User: The target is a bacterial tautomerase family protein, possibly a single domain of it, and the binder is a nanobody.

Target: MPLVRISLRRGKSAQHIAAIRNSVYRAMVEAFNVPQNDRFILVHQHDTEEFDYDPNYLDVPRTDDLVIIQIACNNTRTIEQKKAFYQRTAELLSKEPGLRPQDVFINLLETGKENWSFGNGVAQYA

Starting binder: QVQLQESGGGLVQAGGSLRLSCAASGSIFKDAAMDWDRQAPGKQRELVATISKKGRPVYADSVKGRFTISRDNAKNTVYLQMNSLKPEDTAVYYCNALFLNEGLEFEEYWGQGTQVTVSS

In silico complex, binder last:
Amino acid sequence: MPLVRISLRRGKSAQHIAAIRNSVYRAMVEAFNVPQNDRFILVHQHDTEEFDYDPNYLDVPRTDDLVIIQIACNNTRTIEQKKAFYQRTAELLSKEPGLRPQDVFINLLETGKENWSFGNGVAQYA
Amino acid sequence: QVQLQESGGGLVQAGGSLRLSCAASGSIFKDAAMDWDRQAPGKQRELVATISKKGRPVYADSVKGRFTISRDNAKNTVYLQMNSLKPEDTAVYYCNALFLNEGLEFEEYWGQGTQVTVSS
Repeated sequence: MPLVRISLRRGKSAQHIAAIRNSVYRAMVEAFNVPQNDRFILVHQHDTEEFDYDPNYLDVPRTDDLVIIQIACNNTRTIEQKKAFYQRTAELLSKEPGLRPQDVFINLLETGKENWSFGNGVAQYA
Repeated sequence: QVQLQESGGGLVQAGGSLRLSCAASGSIFKDAAMDWDRQAPGKQRELVATISKKGRPVYADSVKGRFTISRDNAKNTVYLQMNSLKPEDTAVYYCNALFLNEGLEFEEYWGQGTQVTVSS
């Protein structure tokens, strides 16, 4: 179960945003074995004043097309799965909507099963 | 129904060149991102090059500087120019089309593949 938050500059088309959501979801299905009925993706669009990033951190050149993808997920994936996920996400986003790989920023926030409540005040995984 | 037909594969000496073509039937080509992927025997399929619907290319590190992807929207065709070929480039090469439909969902189509064999 991944909860996805995607942050980017405001002003992109609905098609651009949909391509990002669909590419990230597809990468999770392929690399993390996420089922088709397990899709929780929020898109956060920011005005210029609310989207401050370093254009060259770690010698990766970034532009205002930067997309920051933060995923809360259980701590059940190997290093190899995570590397495959990073690579596949950049590949898919380069196809649709056509982002530069340098503008794809990913952070995984791993947690335990007991840290989820999907409704009704119940911990369904614990 | 969209169909993709690859051509241009064959046997070539190391250091040589080949140009692959992928012709698309139907009207979706101008709206699709186009890929070339390859699969060597016993290996996973891997991305070789992609070209967005706007024409921006991206290459796998292993082929940068040697391969060039291009598209001709008038002919509904994507090309892969492969120069300085190496034996490790030996694989079946597949064409792929990916586009976002009116429902904002991906549709994807694959060709049947064309064999490239690079002899030492």

Where is the site?

Expert: Numbering each chain sequentially, it spans the target's helical residues Gln15, Ala18, Ala19, Asn22, Ser23, Arg26, Glu91, Leu92, Ser94 and Lys95, plus loop residues Glu96 and Gly98 through Pro101. All structures and binding outcomes here are computed, not measured.

User: Binder Leu104, in CDR3, rests against target Gln15 and Ala18, and its backbone hydrogen-bonds to Asn22. Binder Glu108 forms a salt bridge with target Arg26. Does glycine in place of Leu104, with aspartate in place of Glu108, strengthen binding?

Expert: No, predicted binding gets far weaker than for the parent sequence, meaning the best design so far. No reliable pose emerges. Glycine removes a packing side chain and aspartate shortens the acid's reach, so either could be responsible.

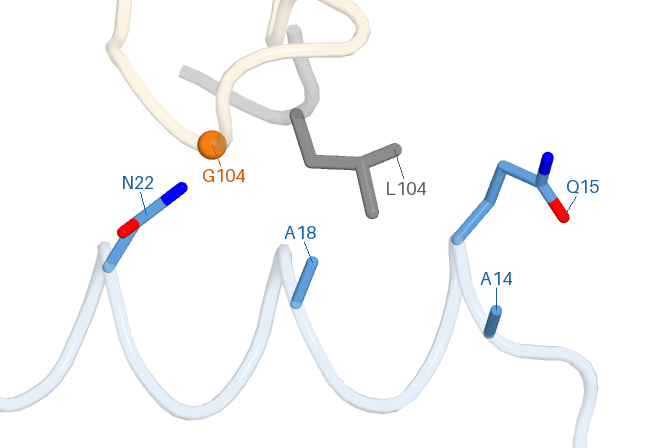
Glycine in place of Leu104 near target Gln15, Ala18 and Asn22, with the old side chain gray, the new residue orange and target residues blue. Dashes in these pictures mark polar contacts in a single prediction; a bond that most other predictions lack is treated as absent in the text.

User: Binder Phe106, in CDR3, lies against target Ala19, Asn22, Ser23 and Glu96. I'm worried arginine in its place might wreck binding. Should I be?

Expert: Yes, binding is predicted to worsen sharply, and the binder's placement becomes uncertain. A flexible, positive side chain probably replaces the ring poorly, especially near target Arg26.

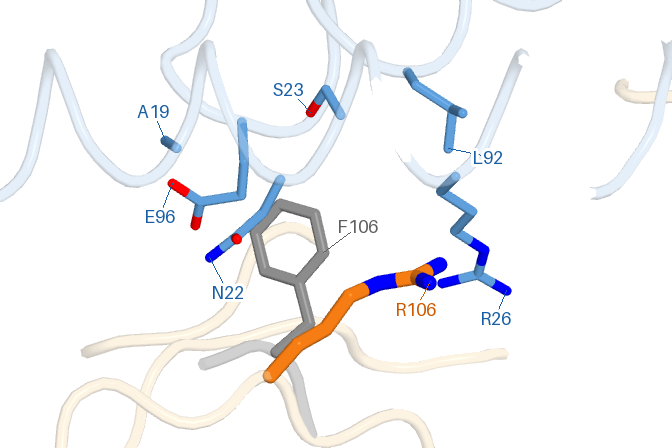
Arginine in place of Phe106, near target Ala19, Asn22, Ser23 and Arg26.

User: Binder Leu100, also in CDR3, touches target Gln15. Tag the candidate with histidine in its place: better, worse or tie.

Expert: Worse, by a large predicted margin, with no trustworthy pose. This spot may prefer a flexible, nonpolar side chain to a polar ring.

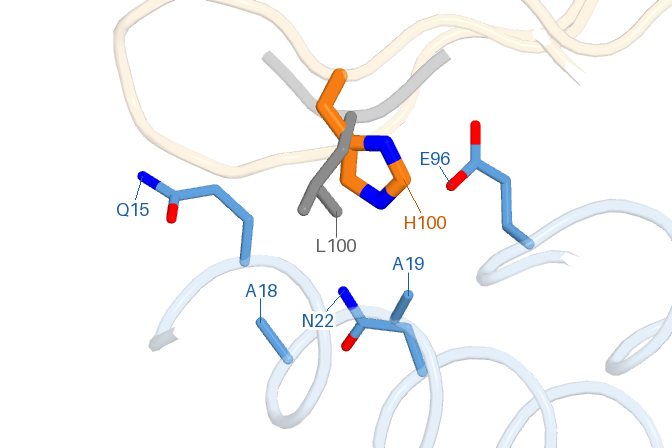
Histidine in place of Leu100, near target Gln15, Ala18 and Ala19.

User: Binder Phe106 reaches both the target's Asn22 helix and Glu96, while binder Glu108 pairs with target Arg26. Does threonine in place of Phe106, with glutamine in place of Glu108, make the binder stick better?

Expert: No, it makes predicted binding much worse, leaving no clear arrangement. Losing the ring's broad surface and the acid's charge could both contribute.

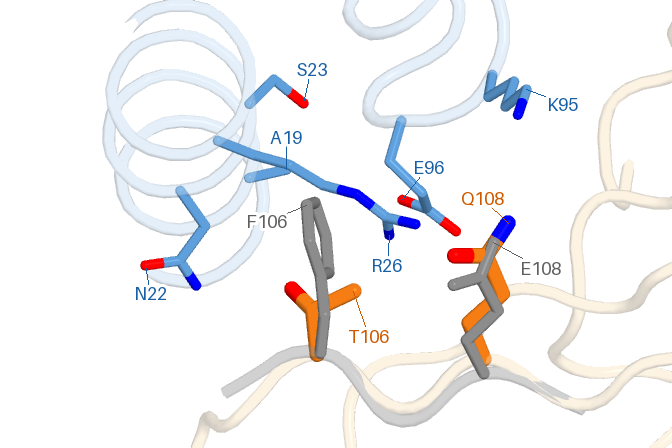
Threonine in place of Phe106 and glutamine in place of Glu108, near target Asn22, Arg26 and Glu96.

User: Binder Leu100 and Phe106 sit along the target helix from Gln15 to Ser23. What consequence does serine in place of Leu100, with leucine in place of Phe106, have?

Expert: Modelled binding becomes far weaker, and new contacts cannot be assigned. Both side chains shrink, plausibly leaving too little nonpolar surface against the helix.

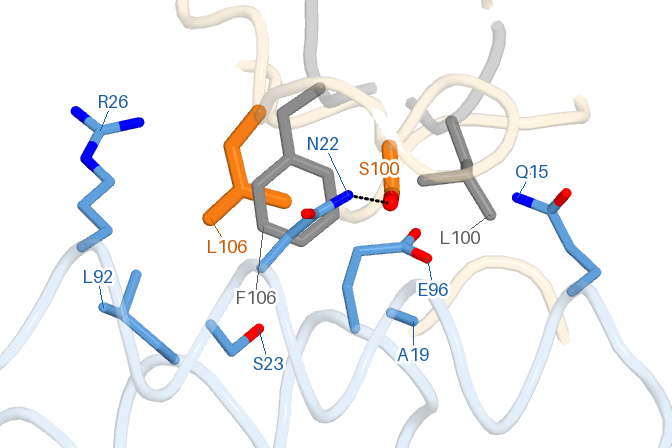
Serine in place of Leu100 and leucine in place of Phe106, near target Gln15, Ala19 and Asn22.

User: Binder Asp35, in CDR1, forms a salt bridge with target Lys95, and Thr50, in CDR2, grazes target Ser94 and Lys95. Is binding enhanced by glutamate in place of Asp35 and aspartate in place of Thr50?

Expert: No, it is greatly diminished in the prediction, with no dependable pose. Neighboring acids may repel each other and target Glu91, outweighing any attraction to the lysine.

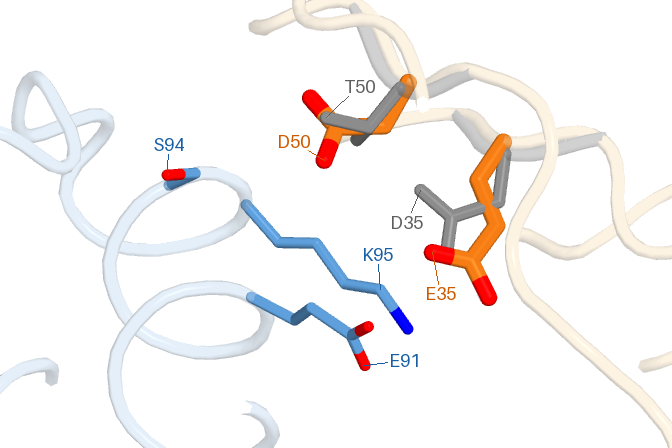
Glutamate in place of Asp35 and aspartate in place of Thr50, near target Glu91, Ser94 and Lys95.

User: Does tyrosine in place of binder Phe106, the ring against target Ala19, Asn22, Ser23 and Glu96, strengthen binding?

Expert: No, computed binding gets far weaker, and the pose is unresolved. Tyrosine adds only a hydroxyl, which suggests that the ring's tip has little room or no partner for a polar group.

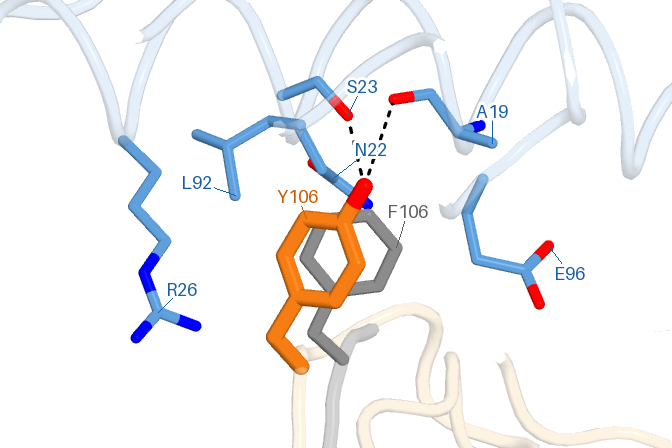
Tyrosine in place of Phe106, near target Ala19, Ser23, Leu92 and Glu96.

User: Binder Thr50 only brushes target Ser94 and Lys95. Should I worry that isoleucine in its place might wreck binding?

Expert: No, it is predicted to enhance binding greatly. Ile50 nestles against target Glu91, Ser94 and Lys95. Branched like threonine but larger and nonpolar, it probably fills space beside the carbon stretches of those side chains. This candidate becomes the parent sequence.

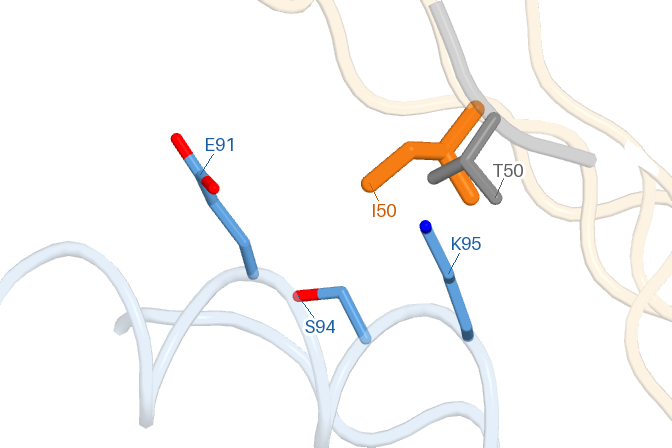
Isoleucine in place of Thr50, near target Glu91, Ser94 and Lys95.

User: Binder Glu108 pairs with target Arg26. How would you tag proline in its place: better, worse or tie?

Expert: Worse, and heavily so in the prediction, with no settled pose. Proline cannot form the salt bridge and may also distort CDR3.

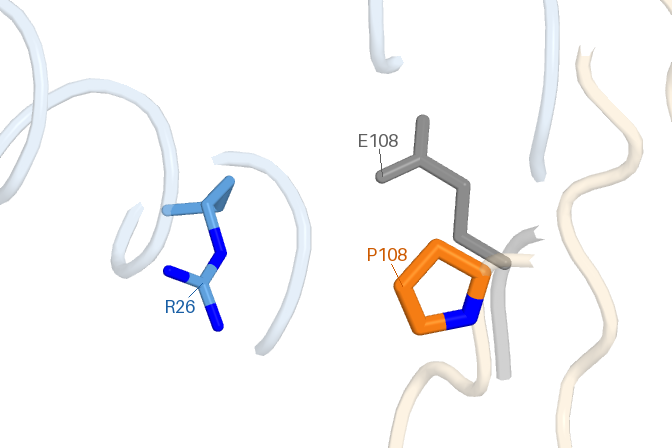
Proline in place of Glu108, near target Arg26.

User: Binder Asp35 pairs with target Lys95, and Leu98, in CDR3, touches target Lys95 and Glu96. Does serine in place of Asp35, with phenylalanine in place of Leu98, make the binder stick better?

Expert: Yes, it improves predicted binding. Ser35 hydrogen-bonds to target Lys95, Phe98 adds target Leu92 to leucine's contacts, and binder Leu100 now reaches target Ala19. Broader packing may offset the lost salt bridge, though neither substitution can be credited alone. Both join the parent sequence.

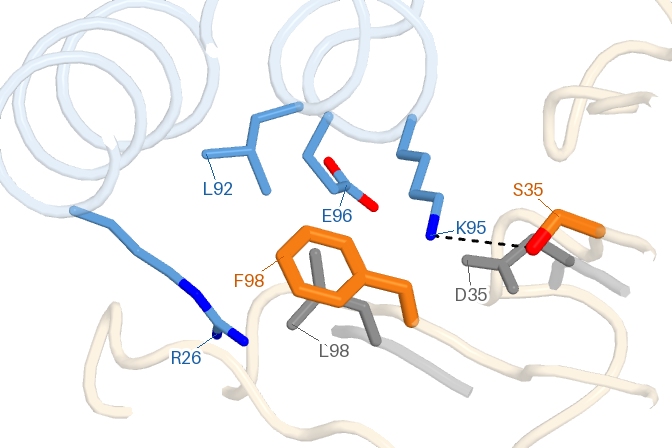
Serine in place of Asp35 and phenylalanine in place of Leu98, near target Leu92, Lys95 and Glu96.

User: Binder Asp31, in CDR1, scarcely reaches target Glu96. What consequence does leucine in its place have?

Expert: Essentially none; predicted binding is about the same. Leucine is equally peripheral, which probably explains the tolerance. The parent sequence keeps Asp31.

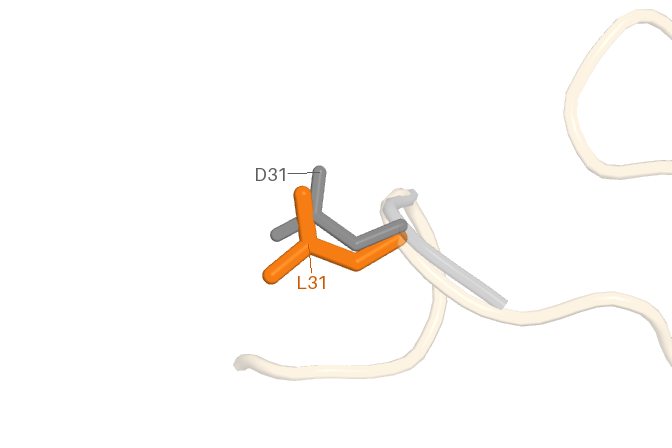
Leucine in place of Asp31, with no target residue close enough to draw.

User: Binder Ser52, in CDR2, skims target Ser94 and Gly98. Is binding enhanced by asparagine in its place?

Expert: No, modelled binding is essentially unaltered. Asparagine brushes those residues and target Lys95, apparently too lightly to matter. Ser52 stays.

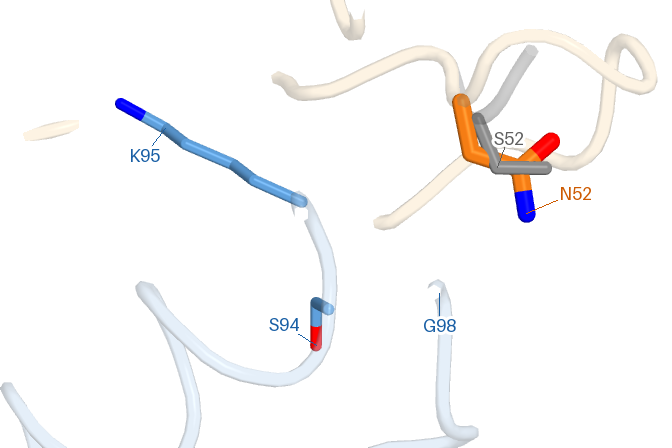
Asparagine in place of Ser52, near target Ser94, Lys95 and Gly98.

User: Binder Ile50 now rests on target Ser94 and Lys95, while Lys53, in CDR2, grazes target Glu96. Does tryptophan in place of Ile50, with asparagine in place of Lys53, strengthen binding?

Expert: No, predicted binding gets much weaker, without a credible pose. Tryptophan may overfill the space isoleucine occupies, although losing a positive charge near target Glu96 could also matter.

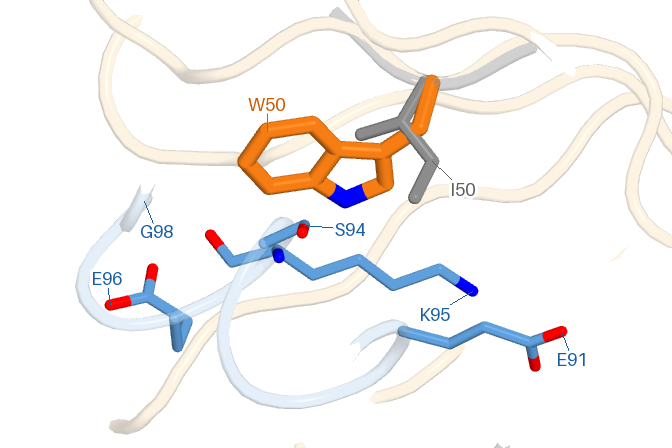
Tryptophan in place of Ile50, near target Glu91, Ser94 and Lys95.

User: Binder Phe98 contacts target Leu92, Lys95 and Glu96, and binder Phe106 lies against the target's Asn22 helix. Should I worry about isoleucine in place of Phe98 with leucine in place of Phe106?

Expert: Yes, binding is predicted to worsen. Ile98 retains only target Lys95. Leu106 touches target Asn22, Ser23, Arg26 and Glu96, with a backbone hydrogen bond to Arg26, while binder Leu104 loses target Gln15. The smaller side chains probably fill this region less fully than the rings.

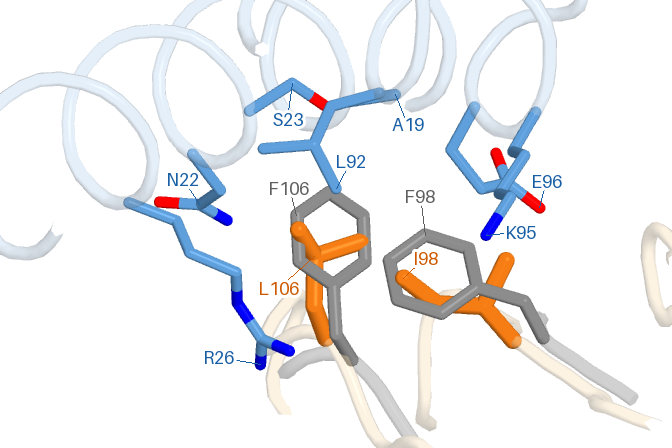
Isoleucine in place of Phe98 and leucine in place of Phe106, near target Arg26, Leu92 and Lys95.

User: Binder Ser35 hydrogen-bonds to target Lys95, and binder Ser52 skims target Ser94 and Gly98. Tag threonine in place of Ser35 with glutamate in place of Ser52: better, worse or tie.

Expert: Worse, by a wide computed margin. Thr35 touches target Lys95 without the hydrogen bond, binder Asn96 also loses its bond to that lysine, and binder Ile50 loses target Ser94. Glu52 meets target Gly98, and binder Arg56 gains a hydrogen bond to target Leu99's backbone. Those gains may not repay depriving the lysine of polar partners.

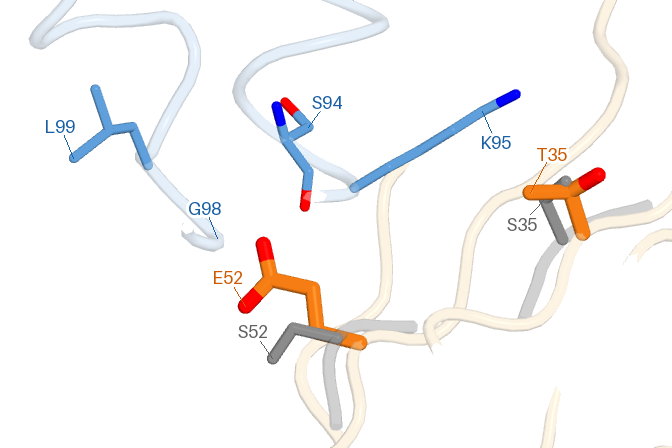
Threonine in place of Ser35 and glutamate in place of Ser52, near target Ser94, Lys95 and Gly98.

User: Binder Leu100 touches target Gln15 and Ala19, and binder Leu104 meets target Gln15, Ala18 and Asn22. Is binding enhanced by phenylalanine in place of each?

Expert: No, it is predicted to diminish. Phe100 adds target Ala18, Asn22 and Glu96, and Phe104 keeps leucine's contacts, but binder Phe106 loses target Ala19. The rings may crowd one another, though the contacts don't clearly explain the decline.

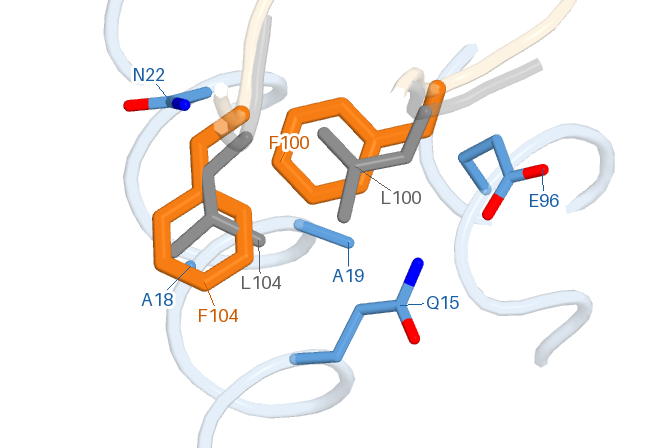
Phenylalanine in place of both Leu100 and Leu104, near target Gln15, Ala18, Ala19 and Asn22.

User: Binder Leu100 rests on target Gln15 and Ala19, while Glu105, in CDR3, makes no lasting target contact. What consequence does methionine in place of Leu100, with leucine in place of Glu105, have?

Expert: Predicted binding becomes stronger. Met100 lies against target Gln15, Ala18, Ala19 and Glu96, with a backbone hydrogen bond to Glu96. Binder Leu104 loses target Gln15, and binder Phe106 loses target Ala19. Flexible methionine may follow the surface better, but Leu105, though still without steady contact, could contribute indirectly. Both enter the parent sequence.

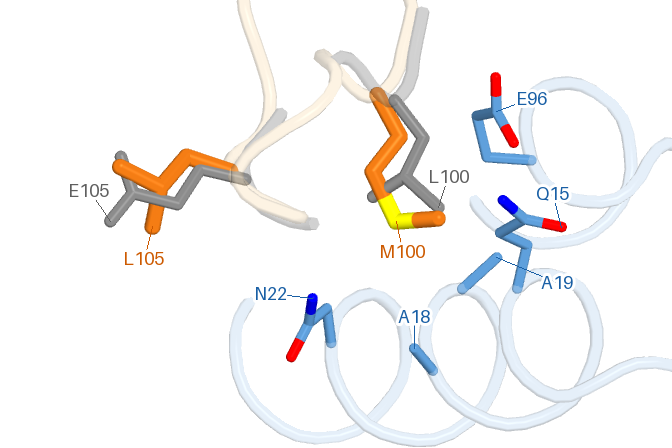
Methionine in place of Leu100 and leucine in place of Glu105, near target Gln15, Ala18, Ala19 and Glu96.

User: Binder Arg56, in CDR2, hydrogen-bonds to target Gly98's backbone and leans on target Arg100, while binder Glu108 pairs with target Arg26. Does proline in place of Arg56, with arginine in place of Glu108, make the binder stick better?

Expert: No, predicted binding is greatly diminished, and no convincing pose remains. Proline cannot donate that hydrogen bond, and Arg108 would likely repel target Arg26.

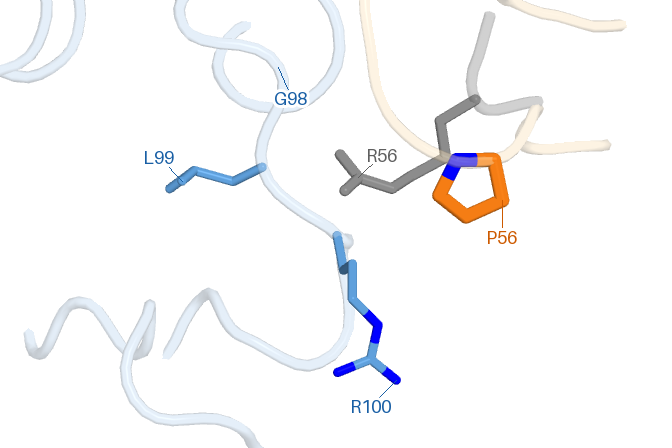
Proline in place of Arg56, near target Gly98, Leu99 and Arg100.

User: Which candidate is best overall?

Expert: The one carrying Ser35, Ile50, Phe98, Met100 and Leu105. It has a confidently modelled interface and is predicted to bind far better than the start.

Final binder: QVQLQESGGGLVQAGGSLRLSCAASGSIFKDAAMSWDRQAPGKQRELVAIISKKGRPVYADSVKGRFTISRDNAKNTVYLQMNSLKPEDTAVYYCNAFFMNEGLLFEEYWGQGTQVTVSS

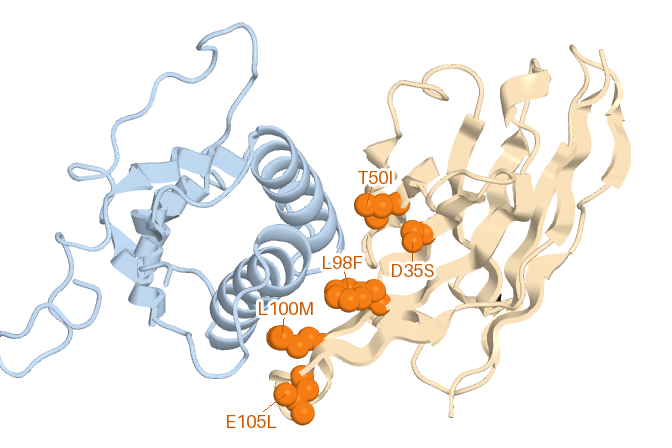
The whole final complex, with the target pale blue, the binder pale orange and side chains that differ from the start as orange spheres.

User: What does this target want from a binder?

Expert: The predictions favor surrounding target Lys95 with nonpolar packing from binder Ala33, Ile50 and Phe98, plus hydrogen bonds from binder Ser35 and Asn96. Isoleucine at 50 is the only gain traced to a single substitution.

Along the target helix from Gln15 to Arg26, they favor a CDR3 with flexible, nonpolar Met100, aliphatic Leu104, the plain ring of Phe106 and acidic Glu108. Binder Arg56 supplies a hydrogen bond to the target loop, while binder position 31 appears tolerant.

They disfavor arginine or tyrosine at binder position 106, histidine at 100 and proline at 108. Less certainly, since these substitutions come in pairs, they argue against tryptophan at 50, acids at both 35 and 50, rings at both 100 and 104, and removing the hydrogen bonds to target Lys95.